# An antibody Fv against a bacterial PIN domain protein

Target, a bacterial PIN domain-containing protein: MKALVDTNIIIDALTGREPFREAAEEIFMLAANQIEDLYITASSAIDIYYLIRKHLHDSEQAKNAISKLFELFYILDVTSEDCRQALLLDIKDYEDAVISCCASCNQMDYIVTRNIKDYNESKIKAVLPDEFIKFVSGEE

Starting Fv: VH: EVTLKESGPALVKPTQTLTLTCTFSGFLFVNPFVALGWIRQPPGKALEWLANIDFTDDKQYNPSLKNRLTISKDTSKNQVVLTMTNMDPVDTATYYCARLFLYVILVWGQGTMVTVSS VL: DIQMTQSPSSLSASVGDRVTITCLASEDIYDFLAWYQQKPGKAPKLLIYAADTLESGVPSRFSGSGSGTDYTLTISSLQPEDFATYYCQQSNRYPTTFGGGTKVEIK

Folding the sequences together gives this model.
Amino acid sequence: MKALVDTNIIIDALTGREPFREAAEEIFMLAANQIEDLYITASSAIDIYYLIRKHLHDSEQAKNAISKLFELFYILDVTSEDCRQALLLDIKDYEDAVISCCASCNQMDYIVTRNIKDYNESKIKAVLPDEFIKFVSGEE
Amino acid sequence: EVTLKESGPALVKPTQTLTLTCTFSGFLFVNPFVALGWIRQPPGKALEWLANIDFTDDKQYNPSLKNRLTISKDTSKNQVVLTMTNMDPVDTATYYCARLFLYVILVWGQGTMVTVSS
Amino acid sequence: DIQMTQSPSSLSASVGDRVTITCLASEDIYDFLAWYQQKPGKAPKLLIYAADTLESGVPSRFSGSGSGTDYTLTISSLQPEDFATYYCQQSNRYPTTFGGGTKVEIK
């Protein structure tokens, strides 16, 4: 099963943002134990690097930090076609539209997000982190 | 609630090896930006960072002490262990377990006093 | 290693006073500086990170300022619970290093 994890879920775990931290940390645990194939987009990776640089000035340490994130998640390419097709979707947030196109192009089974409504027009089913965790736990 | 609790001997003789254990709870050790580590404070003196470890087993040591320090983890027990060899009276200090987020210490343990004397 | 020099090493003040503590870094640390408060027999507590960002739950009478190599912790109106030792820490480069501390005592 392949799931694309929204950038906000990653940030919730990394920064410890309550009340979302616990579910986000469990998503990280699924990736760390290789229970599921979990993905982020290349654009999400860049956003996370920007966040790291707000806390770390040293680029060498910041690159080391992001490389550890890549040990947990596979990285999907974001293509010019994803960007172009995203303009055709009736999704208000352009970045979410790009994520939706990327998920579809890479044949993801789910998009894990806190904002289900942002993905109403997505071909790929959006699920809450808690729902995804329960689904994975219930099948095992 | 994040908690960190240090355990180990209160008294160590010169030349002996000190082993300290930090038991943690209240979070999953899976955040690649979080490290667990050790800081010491000699009585009436400044804080000194010793070592840290993350969940990927990446380890960093204070260069002035690296030949004497070993840090390891046992994630099944929620523990991080520091070993410091060849103890000397100048190593008498309070030793703190710490949880770091990108090198800023967000949570400190209560600390454990270690005295090195004959 | 980046050396952190704190001044003064101690000061005496009265409740209600404005208190200023200085931390000098041996090289630019690009605002990657934290301030900690330590009361006797207790572990340090984070007050400020990123030079000027207040940790959650810290009273607004604490503030941080500065840039480059020169950083300042200010307590705008000293309270009885603020009598403690204060430390700065740079997190810009490994190894992370601390200032020598500033003891704030009751006058």

The site is mostly helical. It combines a hydrophobic surface (Leu14, Phe28, Met29, Ile48, Ile52, Ala65, Leu69, Leu72), charged residues such as Glu25 and Lys68, and a loop, Leu56 to Ser59, that follows His55.

Binder residues are marked VH or VL, and all others belong to the target. Numbering is sequential along each chain. All structures and binding changes here are computed predictions, not observations. Each variant is built on the incumbent, the best design so far, and compared with it.

## 1. VH p.Phe27Arg

Q: Where does this variant land relative to the incumbent?

A: Far below it, by prediction. VH Phe27, in CDR-H1, only grazes Arg21 and Glu25, yet with arginine the complex cannot be placed reliably. Such light contacts do not explain the drop, but the ring may support the loop's shape.

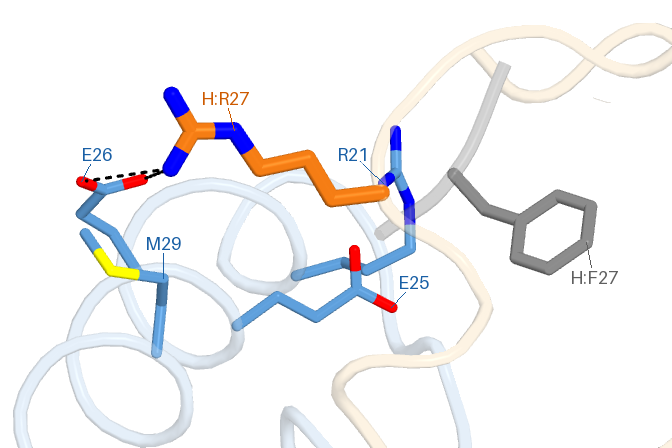
VH p.Phe27Arg, with the old side chain gray, the new one orange, and target Arg21, Glu25, Glu26 and Met29 blue. The close-ups each come from a single predicted structure, whose polar contacts are dashed; some don't hold up in repeat predictions, and the text doesn't count them.

## 2. VH p.Val30Met

Q: Which way does predicted affinity move with this CDR-H1 mutation?

A: It stays about level, and the incumbent remains. VH Val30 rests against Phe28 and Met29, whereas methionine reaches Ala32, and neighboring contacts rearrange. A flexible side chain seems able to trade one hydrophobic contact for another.

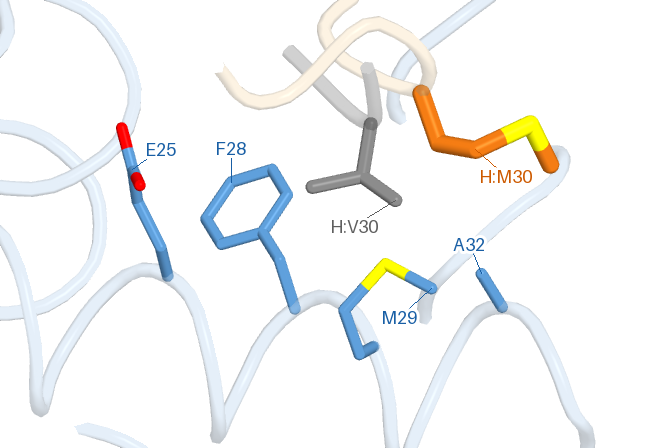
VH p.Val30Met beside target Phe28, Met29 and Ala32.

## 3. VH p.Phe33Asn

Q: What does this mutation do to modelled affinity?

A: It lowers it. VH Phe33, in CDR-H1, nestles among Leu14, Ile48, Ile52 and Ala65, while the variant has no dependable binding geometry. A small polar amide probably cannot fill this hydrophobic pocket.

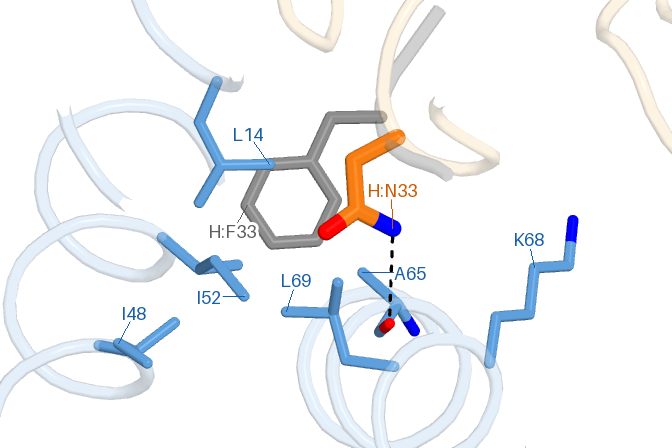
VH p.Phe33Asn among target Leu14, Ile48, Ile52 and Ala65.

## 4. VL p.Tyr30Phe

Q: How is this variant predicted to rank against the incumbent?

A: On par, so tyrosine stays. Either ring at this CDR-L1 position lies against His57, suggesting that the hydroxyl adds little.

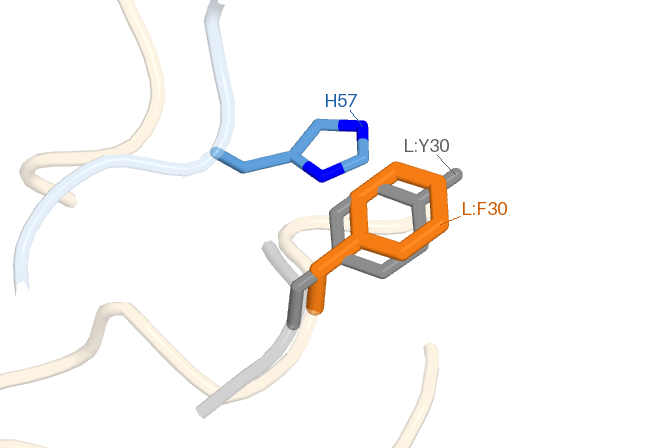
VL p.Tyr30Phe next to target His57.

## 5. VH p.Leu106Tyr

Q: In which direction does computed affinity go?

A: Upward, and the variant becomes the incumbent. VH Leu106, in CDR-H3, has no consistent contact with the target, while the longer tyrosine just reaches His55. Elsewhere, VH Val30 gains contact with Glu25, and VH Asp58 loses its hydrogen bond to Asn64. A polar aromatic ring is a plausible partner for histidine, though so faint a touch is an incomplete explanation.

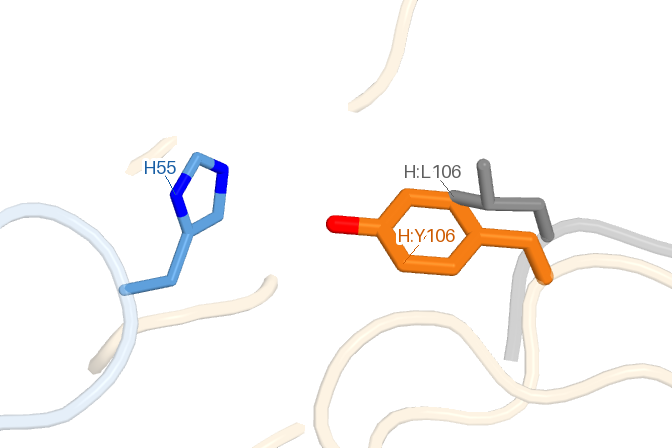
VH p.Leu106Tyr with target His55.

## 6. VH p.Phe55His

Q: What is this CDR-H2 mutation expected to do to affinity?

A: Lower it sharply. In the incumbent, VH Phe55 covers Ala32 and Leu72. With histidine, no trustworthy pose emerges. The smaller, more polar ring is probably a poor match for these nonpolar side chains.

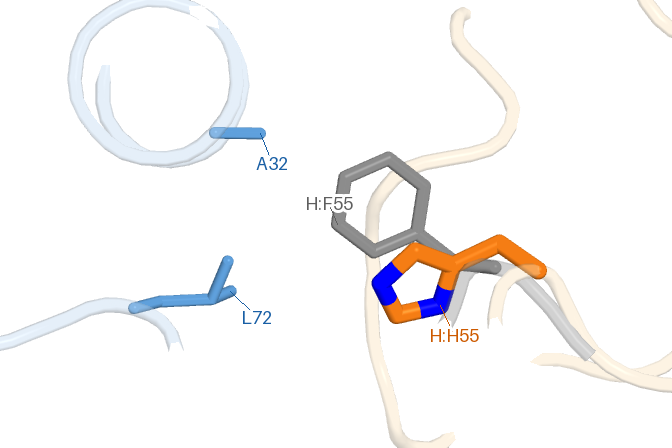
VH p.Phe55His near target Ala32 and Leu72.

## 7. VH p.Phe33Trp

Q: Where does the prediction place this variant?

A: About level with the incumbent, which keeps phenylalanine. Tryptophan retains the contacts with Leu14, Ile48, Ile52 and Ala65 and adds a hydrogen bond to the Ala65 backbone, without a clear benefit. Together with variant 3, this suggests that the pocket mainly needs hydrophobic bulk.

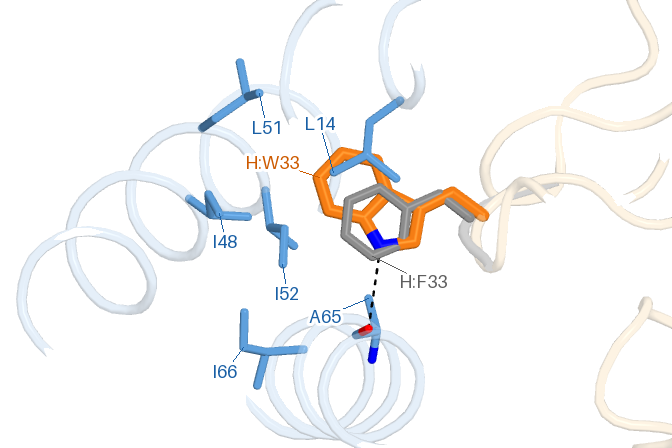
VH p.Phe33Trp among target Leu14, Ile48, Ile52 and Ala65.

## 8. VH p.Phe55Tyr

Q: Which way does modelled affinity shift?

A: Steeply downward. Phenylalanine sits against Ala32 and Leu72, but one added hydroxyl leaves the binding mode uncertain. As with histidine, the likely problem is polarity on a nonpolar patch, perhaps compounded here by crowding.

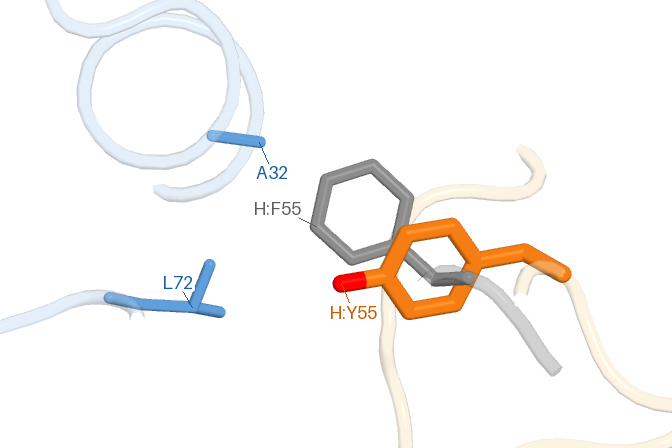
VH p.Phe55Tyr near target Ala32 and Leu72.

## 9. VH p.Asp54Asn

Q: What does this mutation do to predicted affinity?

A: It reduces it greatly. VH Asp54, in CDR-H2, forms a salt bridge with Lys68, whereas asparagine holds no steady contact. Packing also disappears between VH Pro32 and Leu69, VH Asp58 and Lys68, and VH Tyr103 and Gln61. Aspartate and asparagine are nearly the same size, so the negative charge is probably what matters.

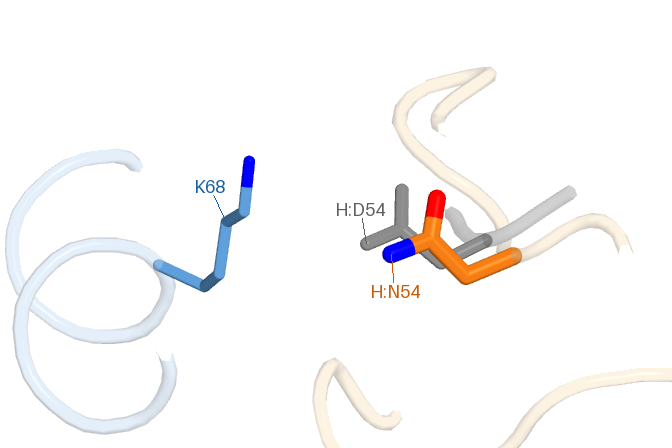
VH p.Asp54Asn with target Lys68.

## 10. VL p.Phe32Asn

Q: Where does this variant stand relative to the incumbent?

A: Above it in the prediction, so the mutation is kept. VL Phe32, in CDR-L1, lies against His55, Leu56 and His57, while asparagine only brushes Leu56, His57, Asp58 and Gln61. VH Asp58 also loses packing with Lys68, and VH Phe101 with Leu14. These contacts do not explain the gain, although a small polar residue may suit this largely polar loop.

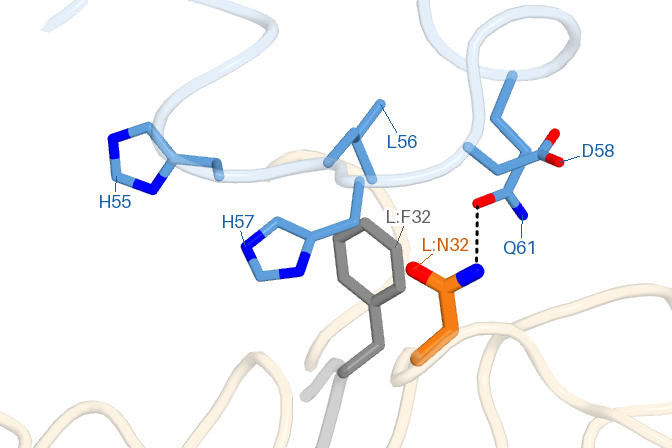
VL p.Phe32Asn alongside target His55, Leu56, His57, Asp58 and Gln61.

## 11. VH p.Phe27Tyr

Q: In which direction is affinity expected to move?

A: Downward. Phenylalanine skims Arg21 and Glu25, whereas tyrosine presses against Glu25 and the binder shifts. VH Asn31 gains contacts with Glu25 and Phe28, but the backbone hydrogen bonds from VH Gly26 to Arg21 and from VH Leu28 to Glu25 are lost. Those bonds may be worth more than their replacements.

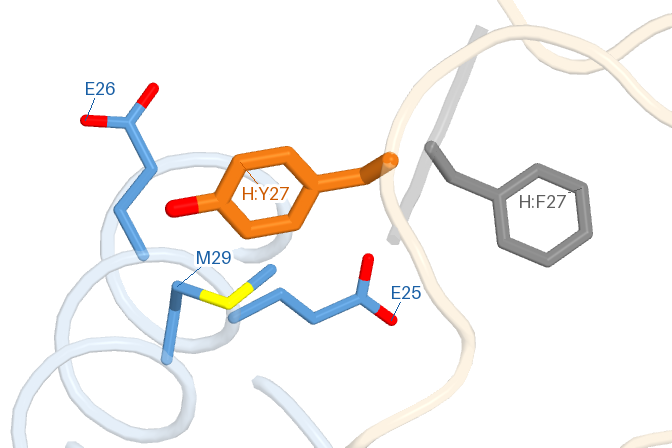
VH p.Phe27Tyr, with the old binder overlaid on the new pose, near target Glu25, Glu26 and Met29.

## 12. VL p.Ser91Tyr

Q: What does this CDR-L3 mutation do to computed affinity?

A: It raises it, giving a new incumbent. VL Ser91 makes a backbone hydrogen bond to Gln61. Tyrosine instead bonds to the backbone of His55 and leans on Leu56. Its advantage probably comes from combining a ring for the leucine with a hydroxyl that can reach the main chain.

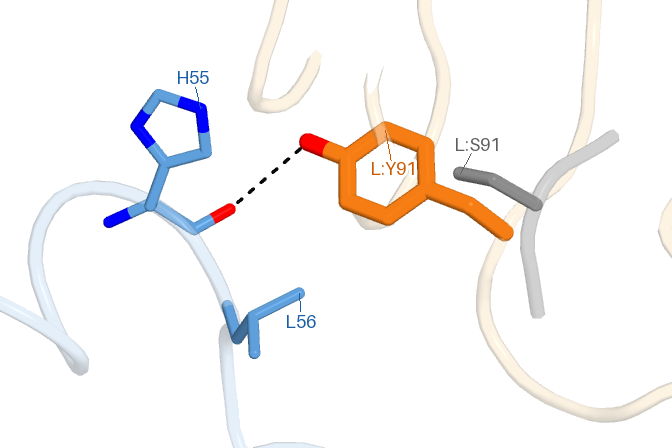
VL p.Ser91Tyr beside target His55 and Leu56.

## 13. VH p.Val30Trp

Q: How does this variant compare with the incumbent?

A: It is predicted to fall far below. Valine fits against Glu25, Phe28 and Met29. Tryptophan meets Met29, Ala32 and Asn33, and VH Leu28 loses its contacts with Glu26 and Met29. Since flexible methionine is tolerated, the rigid bulk of the indole is the likely cause.

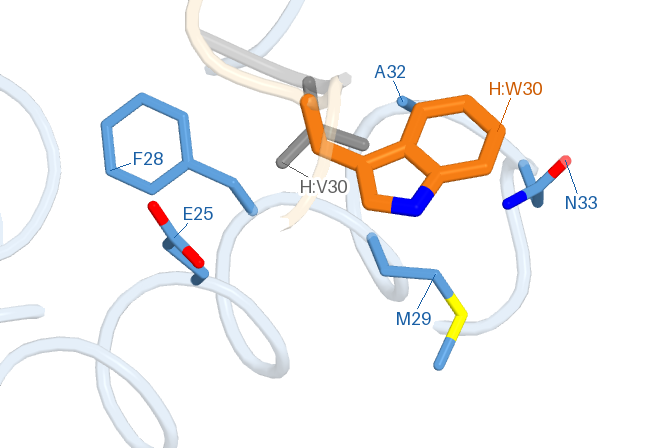
VH p.Val30Trp with target Glu25, Phe28, Met29, Ala32 and Asn33.

## 14. VH p.Leu102Phe

Q: Which way does predicted affinity go with this CDR-H3 mutation?

A: Far downward. Both side chains touch Ile52, His55 and Leu56, but their neighbors change. His55 loses its hydrogen bonds with VH Tyr106 and VL Tyr91 and its packing with VL Tyr49, while VH Thr56 gains contact with Glu71. The larger ring seems to disturb the network around His55.

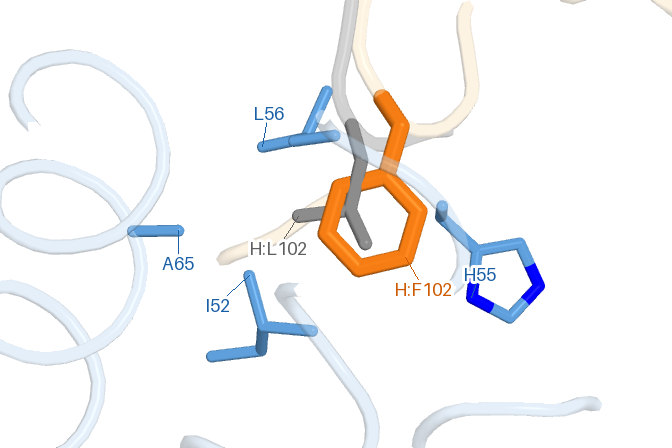
VH p.Leu102Phe among target Ile52, His55, Leu56 and Ala65.

## The best design and what the target favors

The best design carries VH p.Leu106Tyr, VL p.Phe32Asn and VL p.Ser91Tyr. It is predicted to bind far better than the start, and its interface is modelled with confidence.

Its sequence: VH: EVTLKESGPALVKPTQTLTLTCTFSGFLFVNPFVALGWIRQPPGKALEWLANIDFTDDKQYNPSLKNRLTISKDTSKNQVVLTMTNMDPVDTATYYCARLFLYVIYVWGQGTMVTVSS VL: DIQMTQSPSSLSASVGDRVTITCLASEDIYDNLAWYQQKPGKAPKLLIYAADTLESGVPSRFSGSGSGTDYTLTISSLQPEDFATYYCQQYNRYPTTFGGGTKVEIK

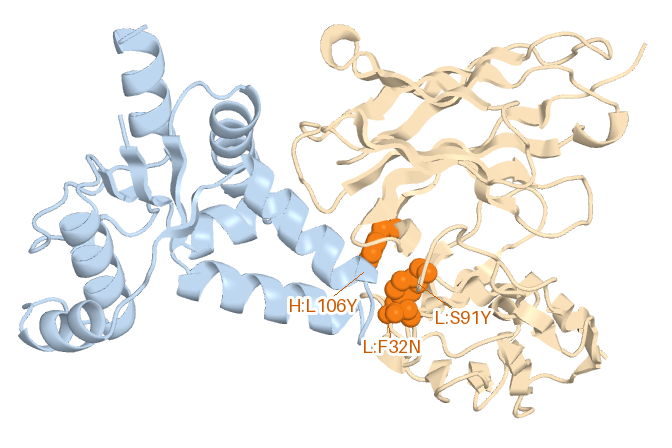
The whole final complex, with the target pale blue, the binder pale orange, and side chains that differ from the start as orange spheres.

On the helices, the predictions favor hydrophobic side chains: phenylalanine or tryptophan at VH 33, phenylalanine at VH 55, and valine or methionine at VH 30. They also favor a negative charge at VH 54 facing Lys68, and phenylalanine at VH 27, beside the backbone hydrogen bonds to Arg21 and Glu25.

Around His55 and the adjoining loop, they favor leucine at VH 102 and tyrosines at VH 106 and VL 91, both hydrogen bonded to His55 in the final model. At VL 32 they prefer the small, polar asparagine, which in that model bonds to the His57 backbone.

The predictions argue against polar replacements at VH 27 or VH 55, a small polar residue at VH 33, loss of charge at VH 54, and bulky rings at VH 30 or VH 102.